# Mutating a minibinder against a tetratricopeptide repeat protein

The starting design is an 80-residue minibinder that lays two helices against a tetratricopeptide repeat protein from Bdelloidea. All structures and effects described here come from computation, not experiment.

Target: MEQYRHALAIELKAPYPNQQKIATRYMNMGDLLRQLGRFDEARKSVKTALKIELDILPPTHPDLAKTHGHLFDICHSMSDYPTALEHAKESFRIAQKSHAANHFRIATAHNNVAAALDKLERHKEALKEAEKAVEIGRHTYPLGHPEMRVLENSLNALRWKISQLVDNG

Starting design: SKAEIKAELEEEYDDAMKQFRKLRRKRKESIEEIEESEIEDDDDDDENSENKEKRKELEEAVSYYAKKALKLMELLEELQ

Modelled complex:
Amino acid sequence: MEQYRHALAIELKAPYPNQQKIATRYMNMGDLLRQLGRFDEARKSVKTALKIELDILPPTHPDLAKTHGHLFDICHSMSDYPTALEHAKESFRIAQKSHAANHFRIATAHNNVAAALDKLERHKEALKEAEKAVEIGRHTYPLGHPEMRVLENSLNALRWKISQLVDNG
Amino acid sequence: SKAEIKAELEEEYDDAMKQFRKLRRKRKESIEEIEESEIEDDDDDDENSENKEKRKELEEAVSYYAKKALKLMELLEELQ
Repeated sequence: MEQYRHALAIELKAPYPNQQKIATRYMNMGDLLRQLGRFDEARKSVKTALKIELDILPPTHPDLAKTHGHLFDICHSMSDYPTALEHAKESFRIAQKSHAANHFRIATAHNNVAAALDKLERHKEALKEAEKAVEIGRHTYPLGHPEMRVLENSLNALRWKISQLVDNG
Repeated sequence: SKAEIKAELEEEYDDAMKQFRKLRRKRKESIEEIEESEIEDDDDDDENSENKEKRKELEEAVSYYAKKALKLMELLEELQ
């Protein structure tokens, strides 16, 4: 009975396995193109993946939060910080609604919001977001995890920058 | 056969993506460590020169696997 239900579930899931694979390849292409400095092509590839995912996934699916994270990375690399901020916020919104998968995505989303706000000269708002990222990361990552160091370094760099701005005026 | 070539290319693509992600993570961790060290020690010229060369080599490795993976992806698309 269980093996029959498993086989039937595989067959019933068939409508989207090709589309999901295609979306993943467009996501990977975006990463590769961004690494090579081909930012417009990277953005087009990831937007194509997002379009496919929106056709086959519920609107709060954690893969959508991941895809918005990739669009953040690309827009940030292009210095399009207002658009990067919008994608970081959308990634955060989706991650909040996706309970089981989103501890580290919530921390990452806060850190991405902080990075975009800092580039937009909104330093006090950026500090608040970076502090949230570190707080969540401490509850999510095991001790010594490399991603925890990234979050702490981002917070410390922002604290340093803000202290310099206060001291100079 | 076409199916065998496609399977081999998919395996090579998966490996190239795995290496790309691994090296990109290592680069991110290495850059954070180097920048922290340079801030704390302004006049360690030998260590800073060695760190710059390590960062350049790692960046070249990340780009190598990015180009390899992208080329393999293009070949896979041609086979459909």

On binder helix 1, Y13 and R21 hydrogen-bond to target N28, M17 and F20 rest against target L32, and R24 forms a salt bridge with target D31. On helix 2, A66, K67, A69, L70 and M73 cover target M29, L32 and L36. Binder R27, E59 and S63 hydrogen-bond to target Q35.

Each trial mutates the parent, the best design so far. Residues belong to the binder unless marked as the target's.

## Trial 1: R24S+E32R+L70V

What follows from replacing two charged residues and shortening a leucine?

Result: Predicted binding is reduced. S24 loses the salt bridge to target D31, R32 gives up a faint contact with target N153, and S63 no longer bonds to target Q35. V70 still meets target L32 and adds target M29. The lost polar contacts may explain the drop.

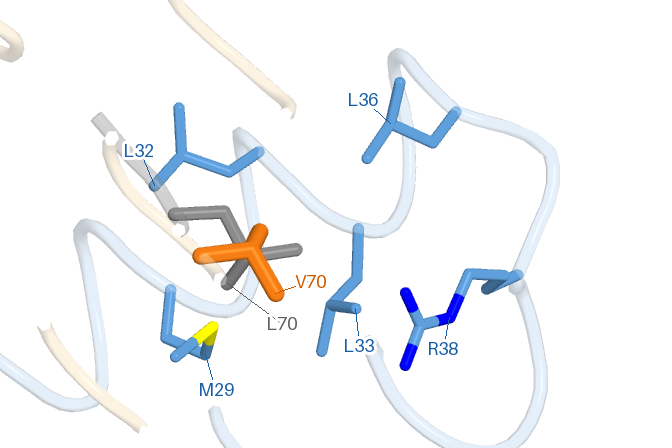
L70V near target M29 and L32, with the old side chain gray, the new one orange and target residues blue. These views use one predicted model apiece and draw its polar contacts as dashes; some don't hold up in repeat predictions, and the text doesn't count them.

## Trial 2: F20H

How does histidine compare with phenylalanine in helix 1?

Result: Predicted binding is sharply reduced, and the complex cannot be modelled reliably. F20 lies against target D31, L32 and Q35. A smaller, more polar ring probably covers this patch poorly.

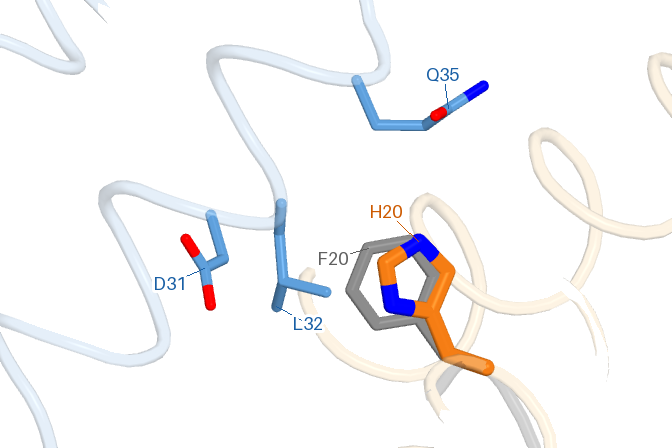
F20H overlaid on the parent's pose, with target D31, L32 and Q35.

## Trial 3: F20W+R24N+L76F

What do two larger aromatics and a neutral residue at 24 do?

Result: The combination is predicted to be very harmful. W20 keeps target L32 and Q35 but loses target D31, while N24 trades its salt bridge for a glancing contact with target Q35. S63 and A66 both lose that glutamine. F76 reaches target R25, apparently too little to compensate.

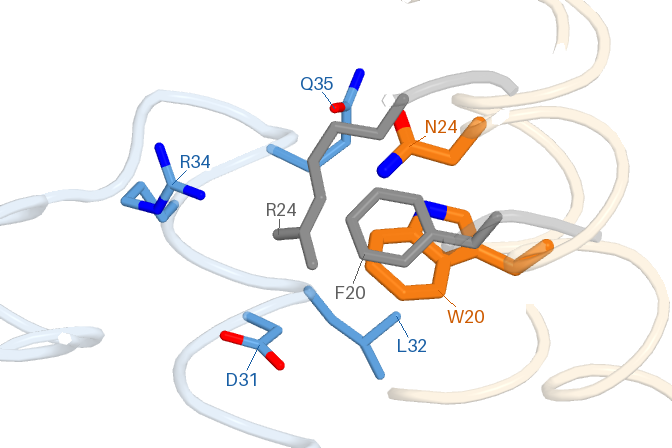
F20W and R24N with target D31, L32, R34 and Q35.

## Trial 4: L76P

What happens with proline late in helix 2?

Result: Predicted binding is essentially unchanged. Neither residue makes lasting contact with the target. Proline disrupts helices, but so near the chain's end any distortion may spare the interface.

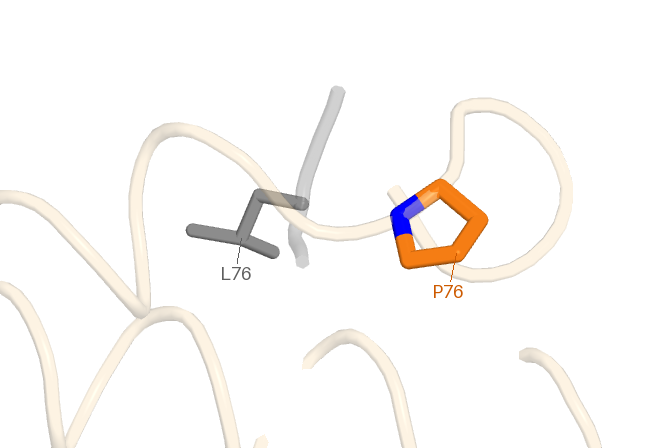
L76P with the parent overlaid on the new pose and no target residue close enough to draw.

## Trial 5: L76F

What about an aromatic ring at the same position?

Result: L76F is predicted to be harmless, with no clear gain. The ring only grazes target R25. This also suggests that the loss in trial 3 comes from the other mutations.

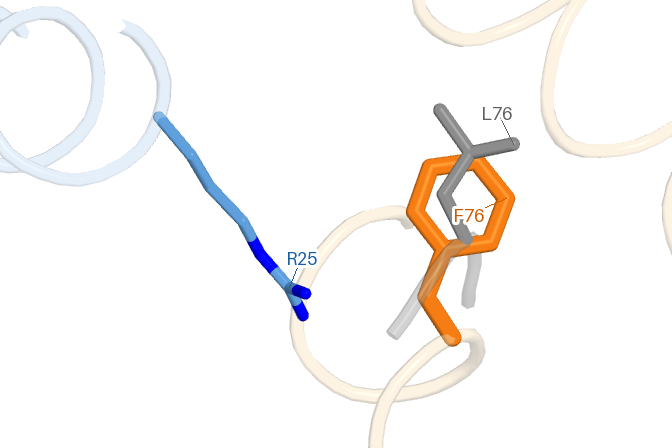
L76F beside target R25.

## Trial 6: Y13V+A66I+L76K

How do two branched side chains and a lysine fare?

Result: Predicted binding is greatly reduced, with no dependable pose. Valine cannot make Y13's hydrogen bond to target N28, and isoleucine may crowd target Q35 and L36 where A66 fits. Position 76 has no steady contact to lose.

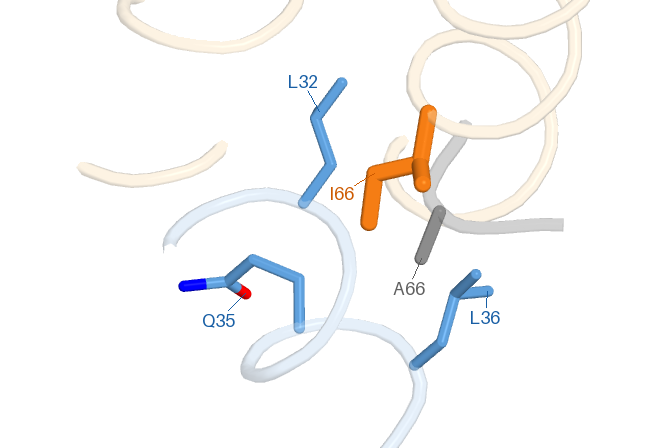
A66I with target L32, Q35 and L36.

## Trial 7: R24V+E32L+A66P

What comes of two hydrophobic replacements and a mid-helix proline?

Result: Together they are predicted to be strongly harmful. Binder L32 gains target P146 and V150, P66 adds target L32, and L70 adds target L33. However, the salt bridge to target D31 and the S63 bond to target Q35 disappear. Those losses, or strain from proline, may outweigh the added packing.

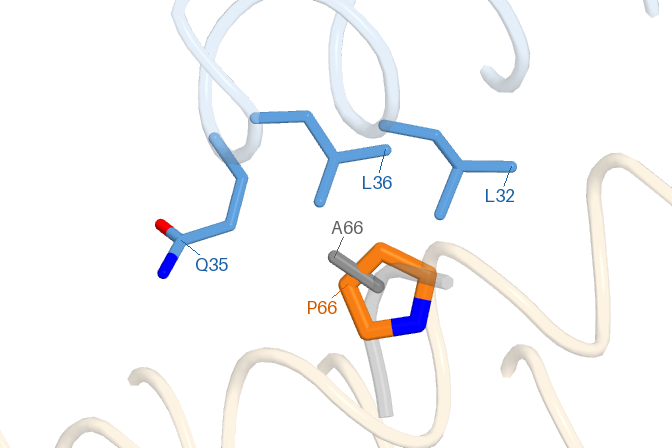
A66P with target L32, Q35 and L36.

## Trial 8: R21Y+R24P+A69R

What if two arginines leave helix 1 and one enters helix 2?

Result: Predicted binding is heavily reduced, and the binder's placement is uncertain. R21 bonds to target N28 in the parent, but tyrosine's role here is unresolved. Proline removes the charge facing target D31 and may kink helix 1, while R69 puts bulk and charge where alanine meets target L32.

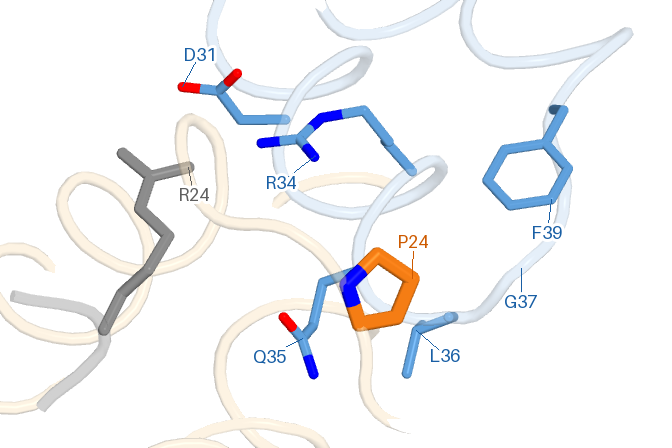
R24P overlaid on the parent's pose, with target D31, R34 and Q35.

## Trial 9: F20L

How does an aliphatic side chain serve at position 20?

Result: This single mutation is predicted to be very harmful, leaving no trustworthy pose. Since histidine also fares badly, the patch of target D31, L32 and Q35 seems to need phenylalanine's combination of size, flatness and hydrophobicity.

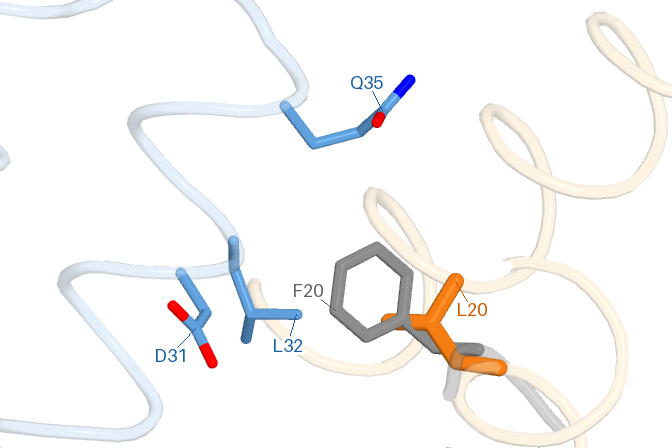
F20L overlaid on the parent's pose, with target D31, L32 and Q35.

## Trial 10: E33A+S63T+A66G

What is the effect of three modest changes in side-chain size?

Result: Predicted binding is much reduced, and no reliable complex emerges. E33 only brushes target R149 in the parent. Threonine adds a methyl where S63 bonds to target Q35, while glycine removes the methyl touching target Q35 and L36 and may loosen the helix. No single cause is isolated.

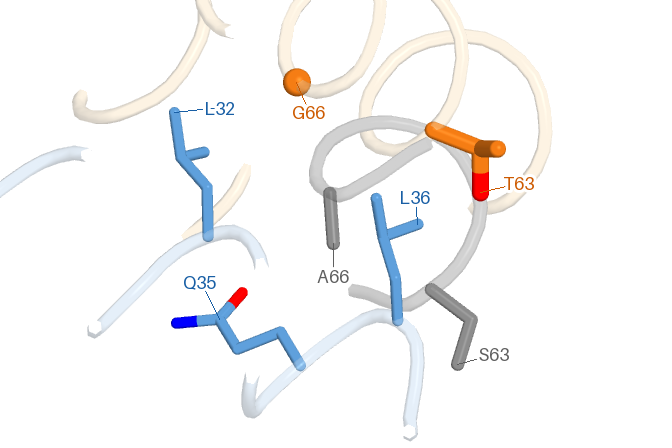
A66G and S63T with target L32, Q35 and L36.

## Trial 11: F20R+V62N+L70V

What do two polar replacements and a shorter residue at 70 do?

Result: The set is predicted to be severely harmful, with the pose left in doubt. F20 and L70 cover target L32 in the parent, and V62 leans on target Q35. Losing F20 could suffice, judging by trials 2 and 9.

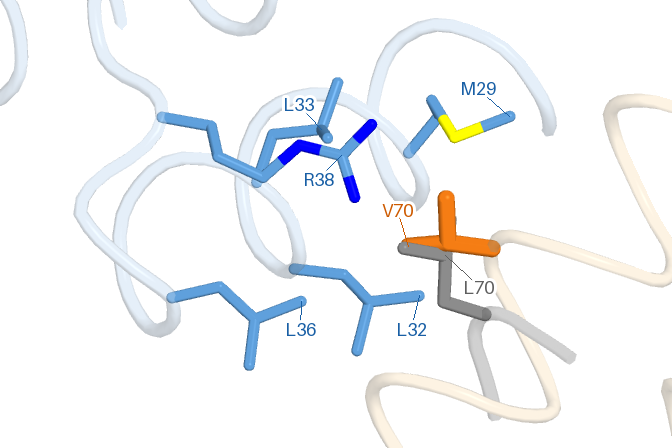
L70V with target M29, L32, L33 and L36.

## Trial 12: R21Y+E35Q+E59N

What happens when three charged residues become neutral and polar?

Result: Predicted binding is improved, and this design becomes the parent. Y21 keeps the hydrogen bond to target N28 and also bonds to and rests against target D31. N59 preserves the bond to target Q35, while position 35 stays off the interface. A66 gains target L32, and L70 gains target L33. Tyrosine is a plausible contributor, but it is never tested alone.

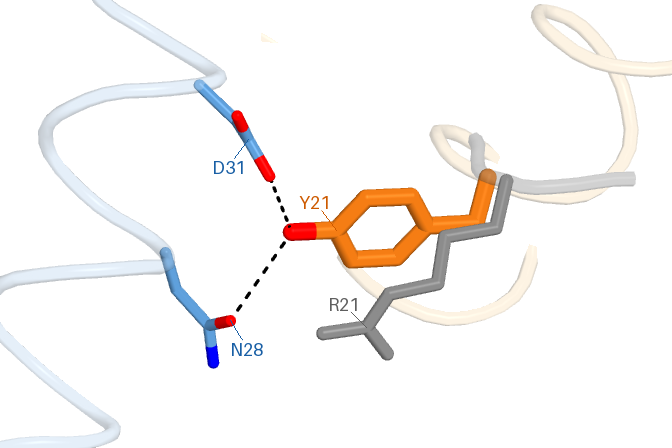
R21Y with target N28 and D31.

## Trial 13: K28Y

How does tyrosine compare with lysine at 28?

Result: Predicted binding is about unchanged, so K28 stays. Its salt bridge to target E147, present in this parent, gives way to ring contact with target V150. The two interactions appear roughly interchangeable.

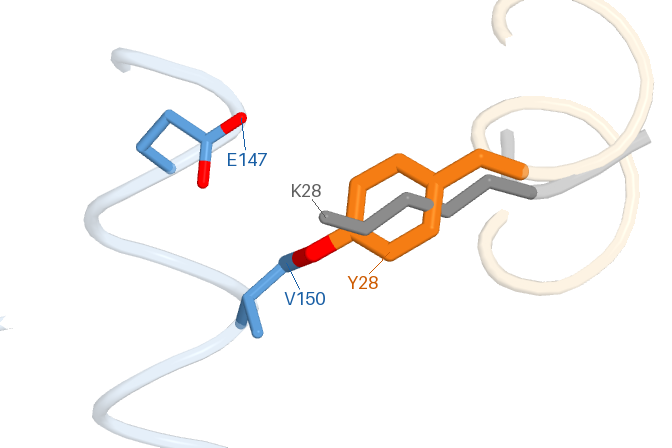
K28Y with target E147 and V150.

## Trial 14: Y21V+N59H+A69F

What follows from removing one ring and adding two?

Result: Predicted binding is drastically reduced, without a credible pose. Valine cannot supply Y21's hydrogen bonds to target N28 and D31. Histidine may disturb the bond to target Q35, and F69 may be too large beside target L32.

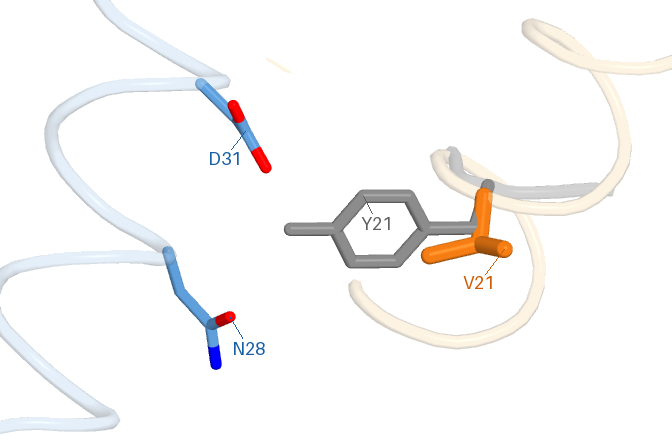
Y21V overlaid on the parent's pose, with target N28 and D31.

## Trial 15: M17S+F20K+R24E

How does a more polar face on helix 1 behave?

Result: These mutations are predicted to be highly harmful, and the binding arrangement is unresolved. Replacing M17 and F20 strips hydrophobic cover from target L32. E24 would also put a negative charge opposite target D31, in place of a salt bridge.

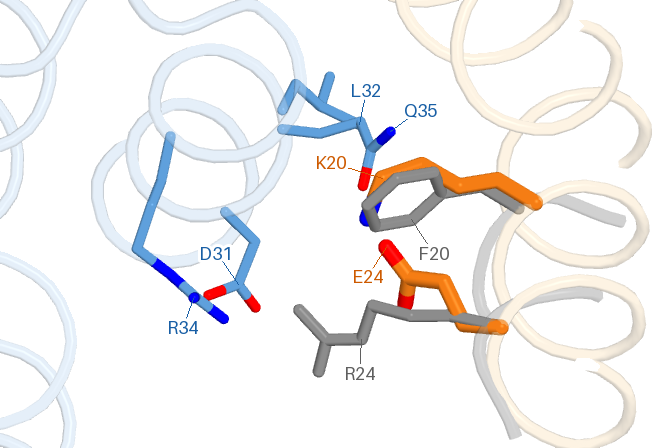
F20K and R24E overlaid on the parent's pose, with target D31, L32, R34 and Q35.

## Trial 16: M17W+E32L+K67F

What does extra hydrophobic bulk do?

Result: Predicted binding is greatly reduced, and the binder shifts. W17 still meets target N28 and L32, and F67 target L36, but binder L32 only skims target V150, where E32 rests in the parent. Y21 loses its bond to target N28 and its packing against target D31, and L70 leaves target L32. The larger rings may displace the helices.

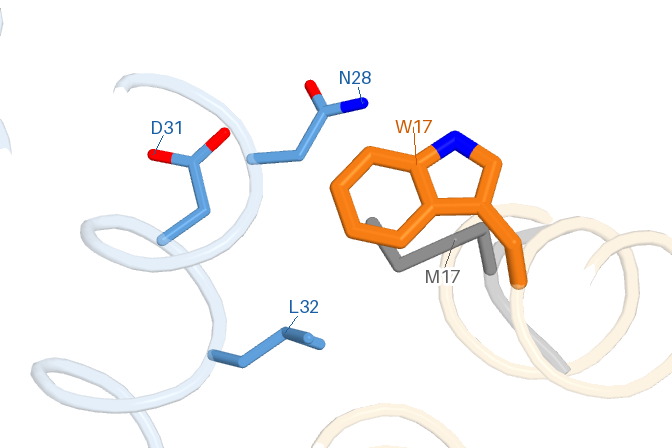
M17W with target N28, D31 and L32.

## Trial 17: S30V

What does valine do in place of serine in helix 1?

Result: S30V is predicted to be helpful and is carried forward. Neither residue touches the target consistently, yet E32 and E36 gain hydrogen bonds to target N153. The effect seems indirect, perhaps through how helix 1 sits; the contacts do not show how.

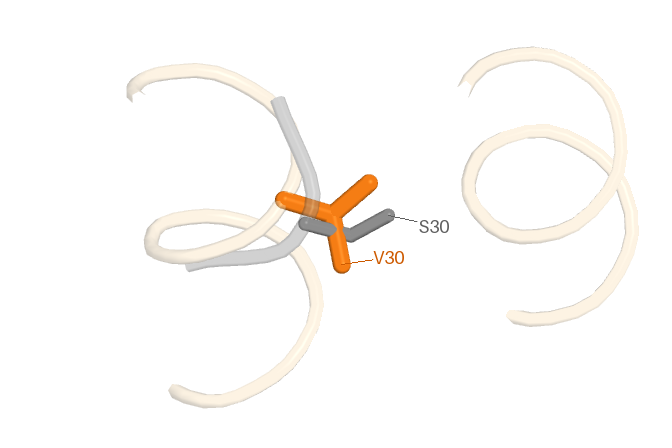
S30V, with no target residue close enough to draw.

## Trial 18: M73E

How does glutamate compare with methionine in helix 2?

Result: Predicted binding is roughly unchanged, so M73 stays. E73 keeps target M29 and forms a salt bridge with target R25, but loses target N28 and L32. Y13 trades its bond to target N28 for contact with target R25. Gains and losses seem to cancel.

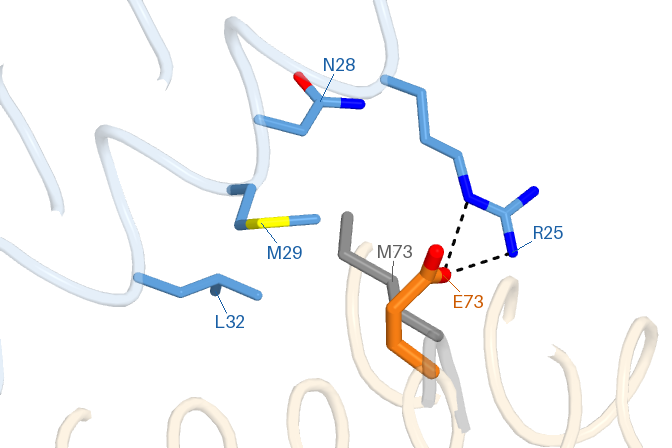
M73E with target R25, N28, M29 and L32.

## The best design and what the target wants

The best design carries R21Y+S30V+E35Q+E59N. Its predicted binding is improved over the start, and its interface is modelled with confidence.

Final design: SKAEIKAELEEEYDDAMKQFYKLRRKRKEVIEEIQESEIEDDDDDDENSENKEKRKELNEAVSYYAKKALKLMELLEELQ

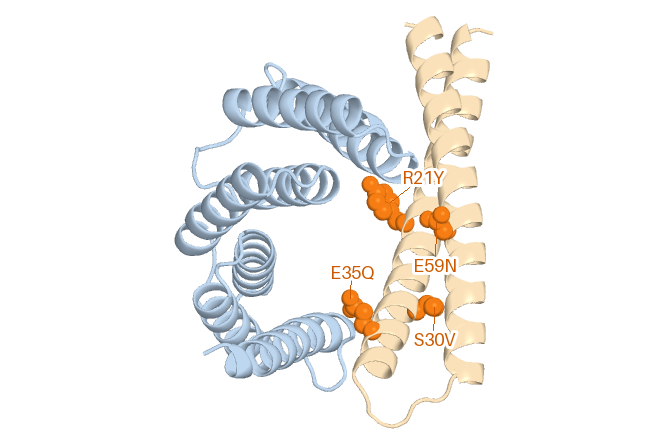
The whole final complex, with the target pale blue, the binder pale orange and side chains that differ from the start as orange spheres.

The predictions favor close hydrophobic cover of target L32 and its neighbors by F20, M17, L70 and the small A66 and A69. The evidence is firmest for phenylalanine at 20, since the others change only in combinations.

Around this patch, they favor hydrogen-bonding side chains: Y13 and Y21 for target N28, and R27, N59 and S63 for target Q35. Target D31 pairs with Y21 and a positive R24, despite the nearby target R34. Further along helix 1, with valine at 30, E32 and E36 bond to target N153, E36 forms a salt bridge with target R149, and I39 meets target A157.

Positions 28, 73 and 76 tolerate the alternatives tried alone. The predictions argue against replacing F20 and, less directly, against removing R24, adding bulk at 17, 66 or 69, or placing proline or glycine mid-helix at the interface.